Scientist: The target is a fimbrial protein from Gammaproteobacteria, possibly a single domain of it: MILSCDISYIYENINDRLSINGNDFLSYEKGELANIDPHIILITIKDCSKSHGNVRLKIENTSIDSSTGYLKNTISDDRASSNIAFQLLYNEEERPINLNEKNEFTEELIDGEAEFYFLVNYVKKDNMPPSSGYISSNIHFSIMINDDIVNFNDND

The starting design is an 81-residue minibinder: MSKIYAYLDEDEGTLKIKMDEGSRIKITEPLKADGNIELLIVLFDENDNELGIYNVEYDVDDKEMTEEEITEEEYEEILKQ

The two are predicted to dock like this:
Amino acid sequence: MILSCDISYIYENINDRLSINGNDFLSYEKGELANIDPHIILITIKDCSKSHGNVRLKIENTSIDSSTGYLKNTISDDRASSNIAFQLLYNEEERPINLNEKNEFTEELIDGEAEFYFLVNYVKKDNMPPSSGYISSNIHFSIMINDDIVNFNDND
Amino acid sequence: MSKIYAYLDEDEGTLKIKMDEGSRIKITEPLKADGNIELLIVLFDENDNELGIYNVEYDVDDKEMTEEEITEEEYEEILKQ
């Protein structure tokens, strides 16, 4: 089946958020989010040739730090910040997502449209002293537009 | 020829990507330093056969959009930057 969709993506770079000064996080406890405006990830699917159905989004395990449920830091050498990570947040409520517990999201495709809204901010990974360094992540979204889910809300 | 077409919608402040063919997509957002907006896109058909890998980049300063089909090796290299 041929799918024709538009994807709309907010264009905003993250350059000012990739170098960490550990002193900015000295008073932070595990799970505490930075007090700055988060980076926005808005994925809007629209004008699809298929007008109704479900859109499922999965954040691939390779994006996830399985020990914490935060996004994995792709900087793996001694330049890496050791106690700060990127936290994925859900929609305008900025609700933290534990990616070990929830890495799949479903939205209804209505009139060829669906939307996924995420935010990213710094989070203190543990109660250890913070370190200066670099942070980088890859977020791998797998989006299934033709995946029809016949049973909603059946969580067993 | 690319199975995607990308452009900027300045009124919305959004990057638009049209897909001519694909039942499933994989989008990678590299949260890394550069002055550009960059997305890596893999398209699959309904049988999970890979249709192509694309690098979509928007240069905010020059207001130039590029979409380029790339190889698996190029994809992996970009992810390492």
């Amino acid at each position: 089946m041929i799918l024709s969709c538009d994807i709309s993506y907010i264009y905003e770079n993250i350059n000012d958020r990739l170098s960490i000064n550990g002193n900015d996080f000295l008073s932070y406890e595990k799970g505490e989010l930075a007090n700055i405006d988060p980076h926005i990830i808005l994925i809007t699917i629209k004008d699809c040739s298929k007008s109704h159905g479900n859109v499922r989004l999965k954040i691939e395990n390779t994006s996830i730090d399985s020990s914490t449920g935060y996004l994995k830091n792709t900087i793996s050498d001694d330049r890496a910040s050791s106690n700060i990570a990127f936290q994925l947040l859900y929609n305008e409520e900025e609700r933290p997502i534990n990616l070990n517990e929830k890495n799949e999201f479903t939205e209804e495709l209505i009139d060829g449209e669906a939307e996924f809204y995420f935010l990213v901010n710094y989070v203190k990974k543990d109660n250890m002293p913070p370190s200066s360094g670099y942070i980088s992540s890859n977020i791998h979204f797998s989006i299934m537009i033709n995946d029809d889910i016949v049973n909603f809300n059946d969580n067993d | 020829m690319s199975k995607i077409y990308a452009y900027l919608d300045e009124d919305e402040g959004t990057l638009k990507i049209k897909m001519d063919e694909g039942s499933r997509i994989k989008i990678t957002e590299p949260l890394k330093a550069d002055g550009n907006i960059e997305l890596l896109i893999v398209l699959f058909d309904e049988n999970d056969n890979e249709l192509g890998i694309y690098n979509v980049e928007y240069d905010v300063d020059d207001k130039e959009m590029t979409e380029e089909e790339i190889t698996e090796e190029e994809y992996e290299e970009i992810l390492k930057q």

How does it sit?

Colleague: All structures and outcomes here are computed predictions, not laboratory measurements. The binder's second strand pairs backbone to backbone with target C5, I7 and Y9, and its third with target S137, I139, F141 and I143. Binder I25 and L31 lie against largely hydrophobic patches, while the fourth strand meets target Y9 and Y11.

Scientist: The first round combines P30F in the third strand with I37E in the fourth. What happens?

Colleague: Binder P30 only grazes target S137 and N138, and I37 rests on target Y11. Together the edits bring a large predicted gain, and this design becomes the template. F30 lies against target N138, E37 reaches target I14 as well as Y11, and binder G13 gains a backbone hydrogen bond to Y11. Replacing proline may regularize the strand, but neither edit can take the credit alone.

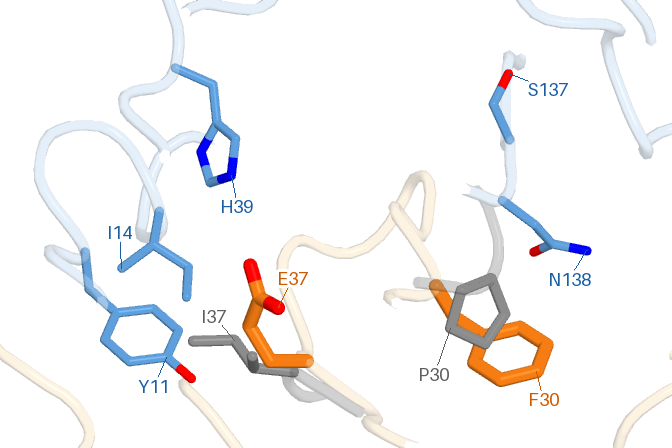
P30F and I37E near target Y11, I14 and N138, with the old binder overlaid on the new pose, old side chains gray, new ones orange and target residues blue. In every panel, a dashed line is a polar contact in that particular model; the text follows the consensus of the predictions, so the two can differ.

Scientist: What about I27W, in the third strand?

Colleague: Binder I27 touches target Y9 and pairs with the backbone of target F141. Tryptophan is predicted to weaken binding, so isoleucine stays. The ring trades Y9 for target I43, F141 and I143, and binder I25 loses target I7. Its bulk probably disturbs the neighboring packing.

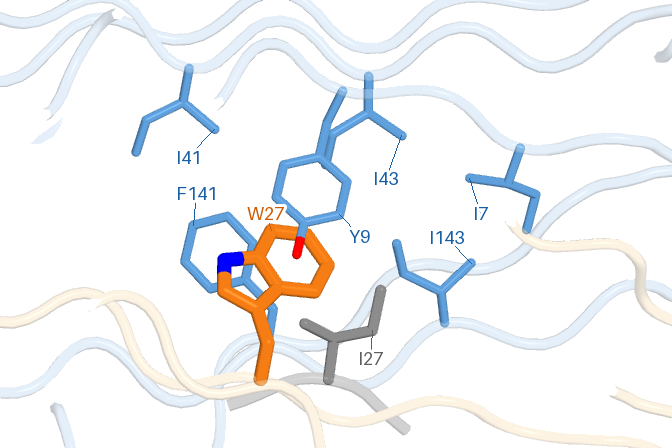
I27W among target Y9, I43, F141 and I143.

Scientist: And T28Y, next door?

Colleague: Binder T28 sits against target H140 and hydrogen-bonds to it. Predicted affinity falls sharply, and the edit is dropped. Tyrosine still touches H140 but lacks the hydrogen bond, which suggests that threonine's short reach places its hydroxyl where the histidine can use it.

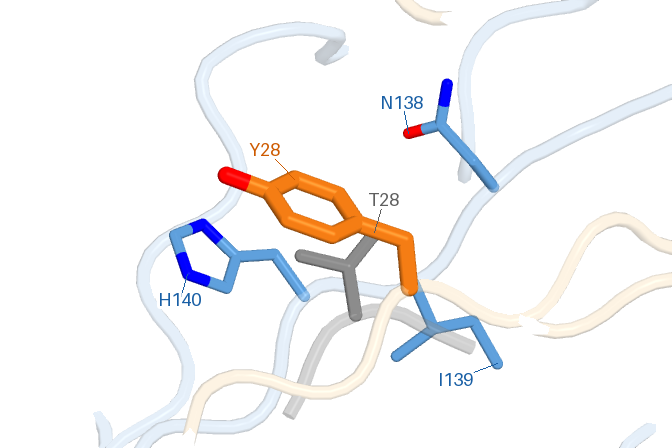
T28Y beside target N138, I139 and H140.

Scientist: What does R24N do, earlier in that strand?

Colleague: Binder R24 lies against target M144 and F152. Predicted binding is essentially unchanged, and the template stands. Asparagine retains only M144, so the F152 contact seems dispensable.

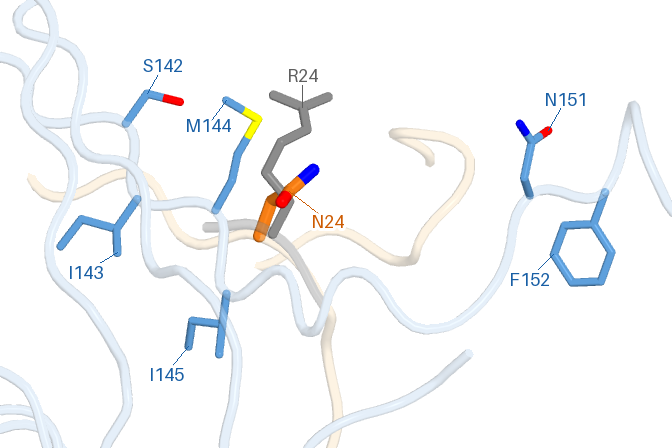
R24N near target M144 and F152.

Scientist: How does L39P fare in the fourth strand?

Colleague: Binder L39 leans on target Y9. The variant underperforms in silico and is set aside. Proline still touches Y9, but the pose shifts and the backbone bond from binder G13 to target Y11 disappears. Proline has no amide hydrogen and restricts the backbone, so it may distort the sheet.

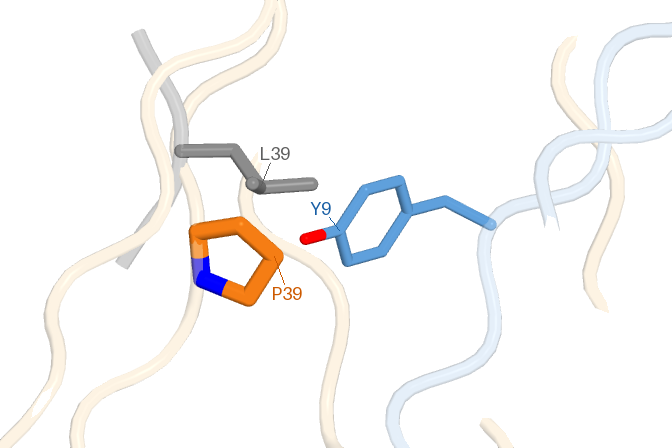
L39P beside target Y9.

Scientist: Back in the third strand, what comes of F30V?

Colleague: Binder F30 rests against target N138. The predicted loss is large, so phenylalanine remains. Valine only skims target S137 and N138, as proline did. Since valine suits strands well, the ring's contact probably matters beyond simply having no proline here.

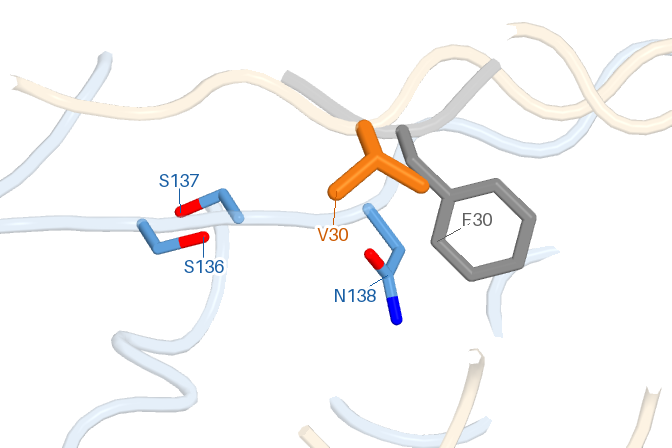
F30V near target S136, S137 and N138.

Scientist: K18E reverses a charge in the second strand. Does that register?

Colleague: Binder K18 forms a salt bridge with target D6. Predicted affinity holds about level, and the template keeps lysine. Glutamate puts like charges together, while binder M19 gains contact with target I7. Either the bridge contributes little or rearrangements elsewhere offset its loss.

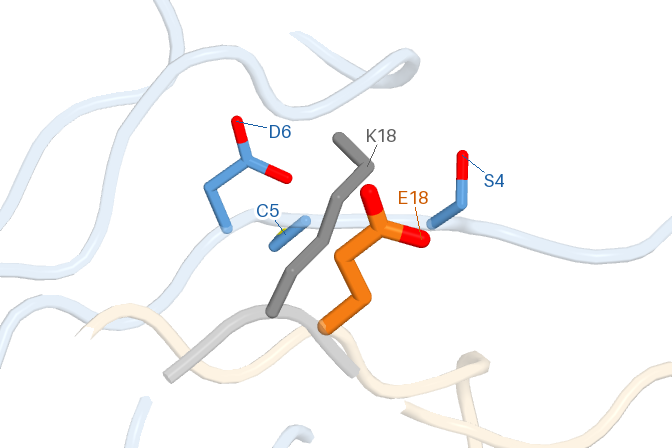
K18E beside target S4, C5 and D6.

Scientist: And E46V, in a loop?

Colleague: Binder E46 makes no lasting contact with the target. The edit is computed to be neutral and is not kept. Valine makes none either, which likely explains the indifference.

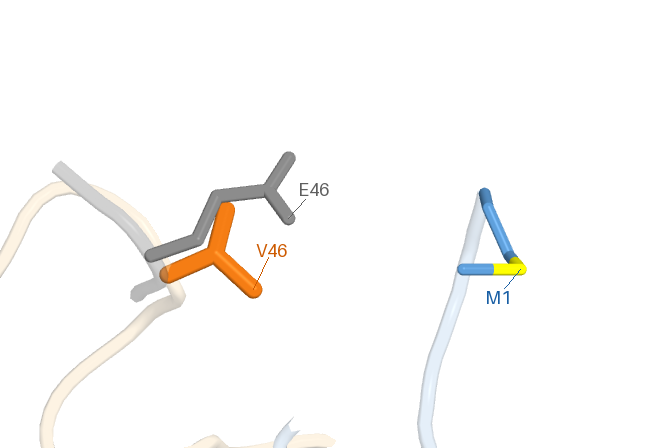
E46V with target M1.

Scientist: What about another loop edit, K32M?

Colleague: Binder K32 just brushes target I135 and S136. Methionine is computed to be unfavorable, so lysine stays. The new side chain brushes the same pair. Farther off, binder G13 loses its bond to target Y11, but the local contacts don't explain the result.

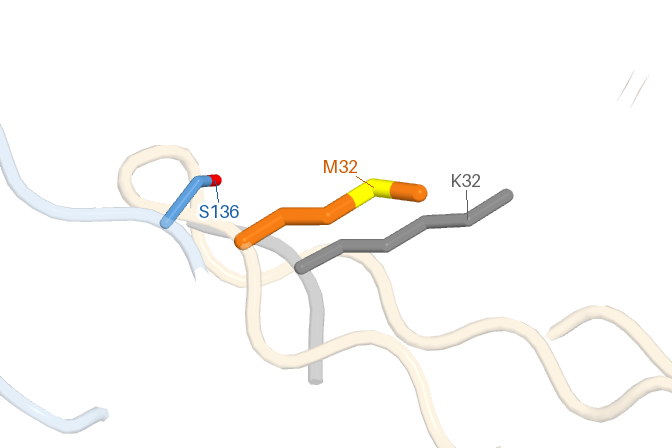
K32M near target S136.

Scientist: E29D shortens a third-strand side chain. What follows?

Colleague: In the template, E29 touches target I41 and pairs with the backbone of target I139. Predicted affinity rises, and D29 joins the template. Aspartate keeps the pairing and now lies against target Y9, hydrogen-bonding to it. Binder L15 also gains contact with Y9, and binder M19 with target I7 and I143. In this pose, the shorter chain may present its carboxylate better to the tyrosine hydroxyl.

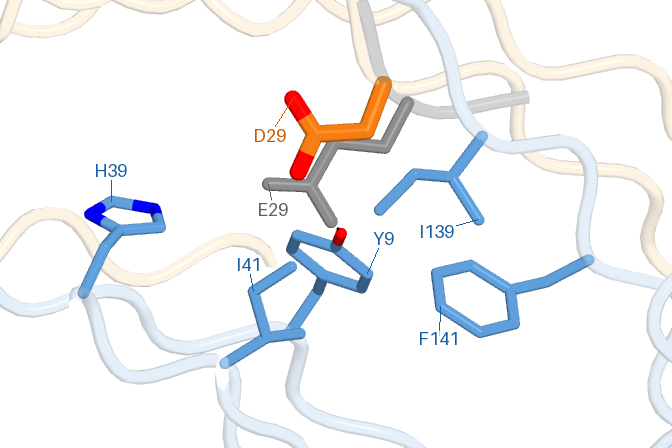
E29D among target Y9, I41 and I139.

Scientist: How about I17Y, in the second strand?

Colleague: Binder I17 pairs through its backbone with target I7. Modelled binding hardly moves, so the template is retained. Tyrosine makes the same bond, which presumably depends little on which of these side chains is attached.

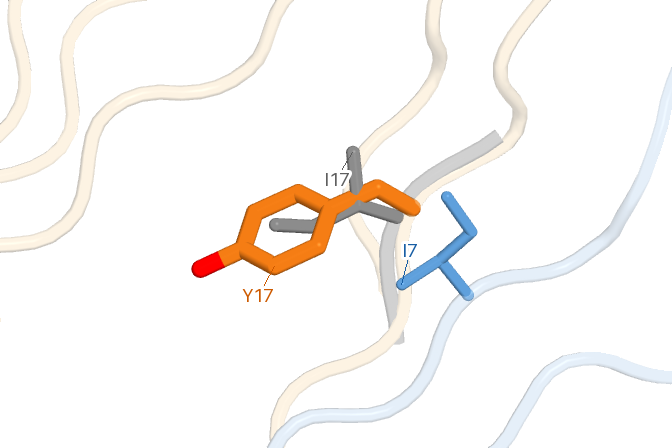
I17Y beside target I7.

Scientist: And G13L, near the beginning of that strand?

Colleague: Binder G13 now has only glancing contact with target Y9, I10 and Y11. Leucine is predicted to strengthen binding and is carried forward. It bonds to the backbone of Y11 and nestles against target I14, while binder D11 gains backbone bonds to target N13 and I14. A less flexible, hydrophobic residue plausibly steadies the strand and extends the pairing.

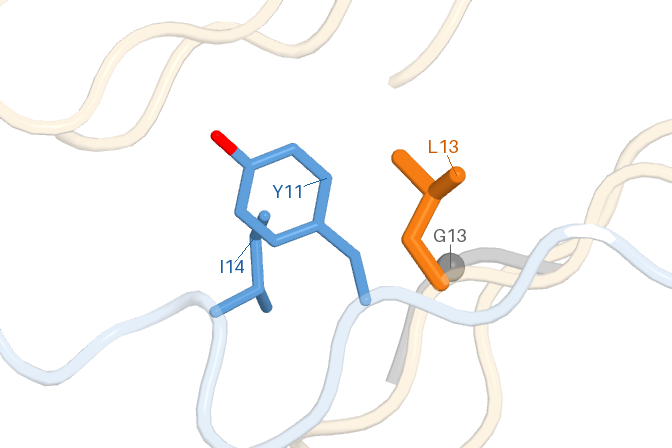
G13L beside target Y11 and I14.

Scientist: This round pairs D11G, in the adjoining loop, with I25M in the third strand. What is the result?

Colleague: Binder D11 makes those backbone bonds and rests on target N13, while I25 touches target I7 and pairs with target I143. The combination gives a predicted loss and is discarded. G11 gives up the bonds, whereas M25 keeps its predecessor's contacts and adds packing against I143. A loosened loop is the likelier cause, though the two edits are not separated.

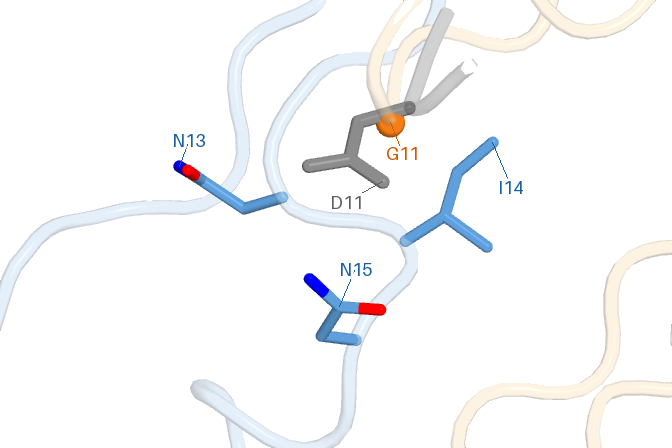
D11G near target N13, I14 and N15.

Scientist: What of two loop edits together, A33M and V60L?

Colleague: Binder A33 is at the fringe of target L18, F86, Y122 and I135, and V60 grazes target N15 and R17. The pair performs much like the template in silico and is not adopted. M33 reaches Y122, and L60 settles against N15 and R17, but these peripheral contacts apparently add little.

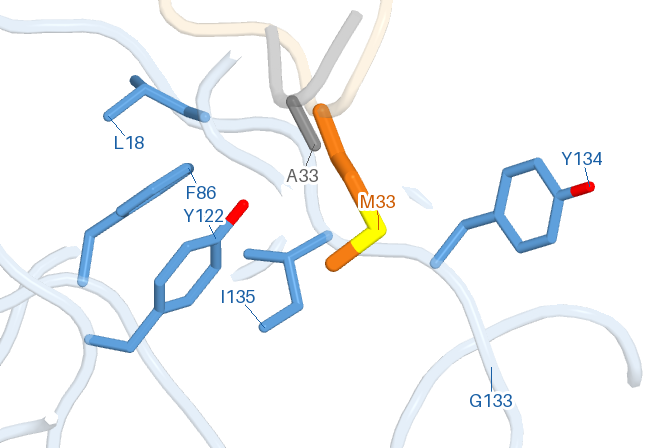
A33M near target L18, F86, Y122 and I135.

Scientist: What does K26M do in the third strand?

Colleague: Binder K26 only skims target E60, F141 and S142. There is no appreciable predicted change, so lysine remains. Methionine is just as loosely associated with F141 and S142, suggesting the positive charge is not needed.

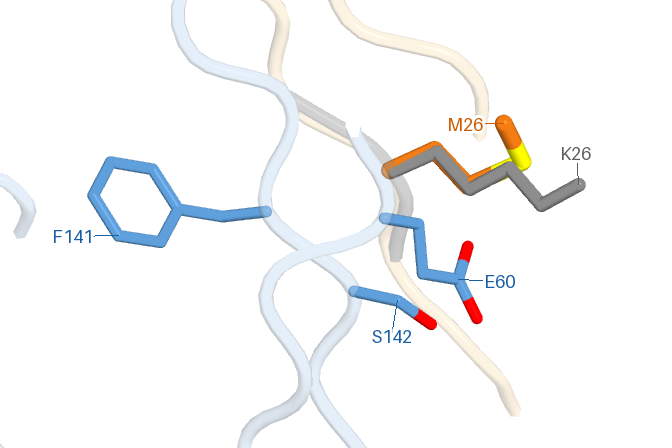
K26M near target E60, F141 and S142.

Scientist: And K63Y, in the sixth strand?

Colleague: Binder K63 scarcely reaches target N15. Computed affinity stays about where it was, as does the template. Tyrosine engages N15 no better, so the position is probably too marginal for this swap to matter.

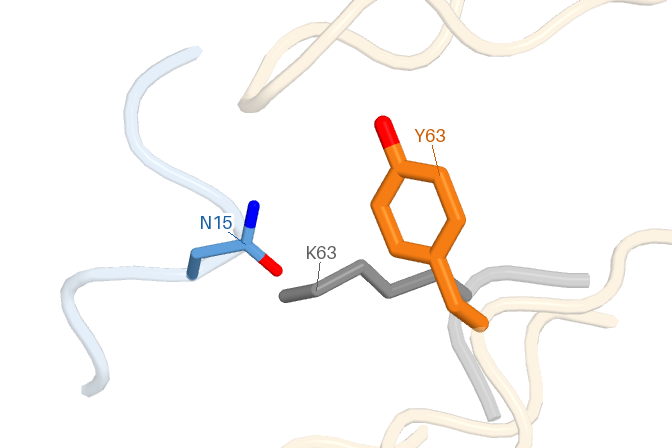
K63Y near target N15.

Scientist: G35A adds a methyl group to a loop. Any effect?

Colleague: Binder G35 lightly touches target I14. The edit is neutral in silico and is left out. Alanine grazes target R17, and binder L31 loses a backbone hydrogen bond to target S136, seemingly at little cost.

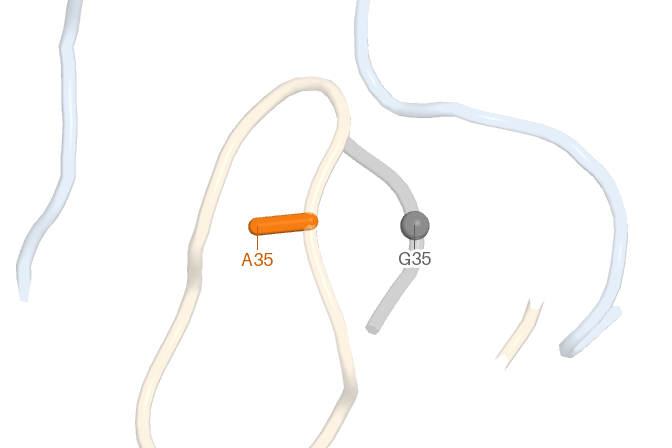
G35A with the old binder overlaid on the new pose and no target residue near enough to draw.

Scientist: Returning to the third strand, what about K26D?

Colleague: Binder K26 still has its faint contacts with target E60, F141 and S142. Predicted binding is about the same, and the template stands. Aspartate hydrogen-bonds to S142 and lies against target H140, but binder T28 loses its packing on that histidine. The changes may cancel.

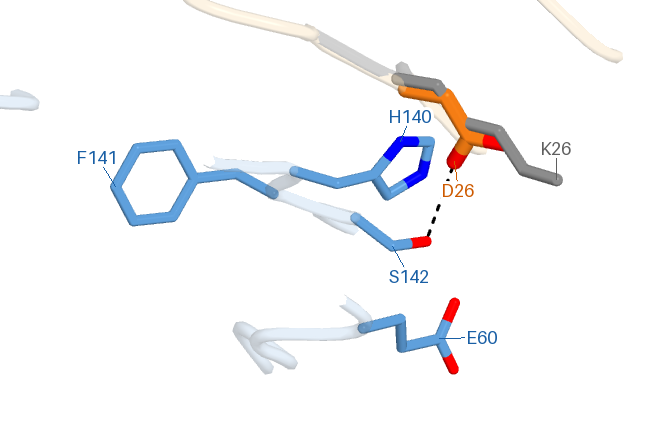
K26D near target E60, H140 and S142.

Scientist: And L39G, in the fourth strand?

Colleague: Binder L39 still rests on target Y9. Glycine is computed to be strongly unfavorable and is rejected. The complex cannot be placed reliably, so no new contacts can be described. Glycine and proline are both poor strand formers, so leucine may support the binder's sheet as well as covering Y9.

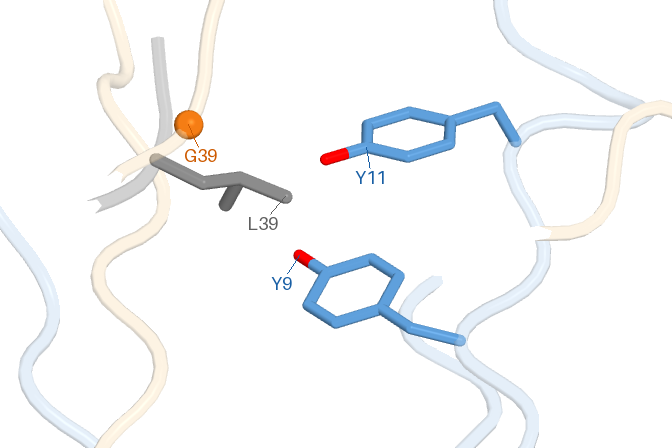
L39G with target Y9 and Y11.

Scientist: Which design comes out best overall?

Colleague: The one carrying G13L, E29D, P30F and I37E, which far outperforms the start in silico and has a confidently predicted interface: MSKIYAYLDEDELTLKIKMDEGSRIKITDFLKADGNEELLIVLFDENDNELGIYNVEYDVDDKEMTEEEITEEEYEEILKQ

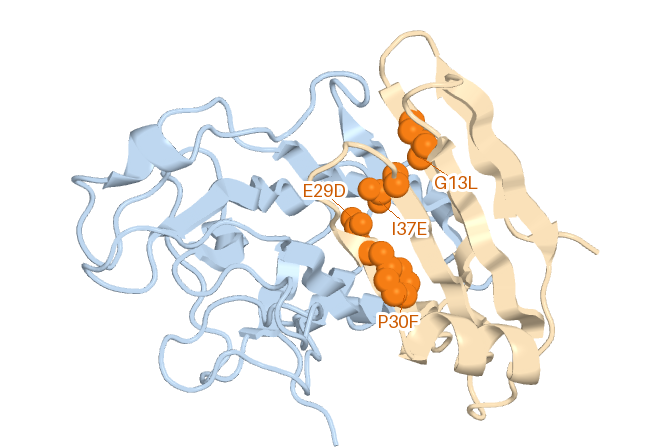
The final complex, with the target pale blue, the binder pale orange and side chains that differ from the start as orange spheres.

Scientist: So what does this target want from a binder?

Colleague: The predictions favor backbone pairing along two target strands. Binder positions 13, 15, 17 and 19 pair with target Y11, Y9, I7 and C5, and binder D11 extends that run. Binder positions 25, 27, 29 and 31 pair with target I143, F141, I139 and S137.

Around target Y9, they favor aliphatic side chains at binder 27 and 39 and a short hydrogen-bond acceptor, aspartate, at 29. They also favor leucine at 13 against target I14, threonine at 28 bonding to target H140, and phenylalanine at 30 over target N138. Binder M19 and L31 supply hydrophobic packing and E37 meets target Y11 and I14, though their separate contributions are untested.

The predictions argue against proline or glycine at binder 39, tryptophan at 27, tyrosine at 28, valine at 30 and methionine at 32, and perhaps glycine at 11. Charge reversals at 18 and 26 and extra contacts at the rim make little computed difference, so the priority is well-formed strands with side chains sized to fit their neighbors on the target.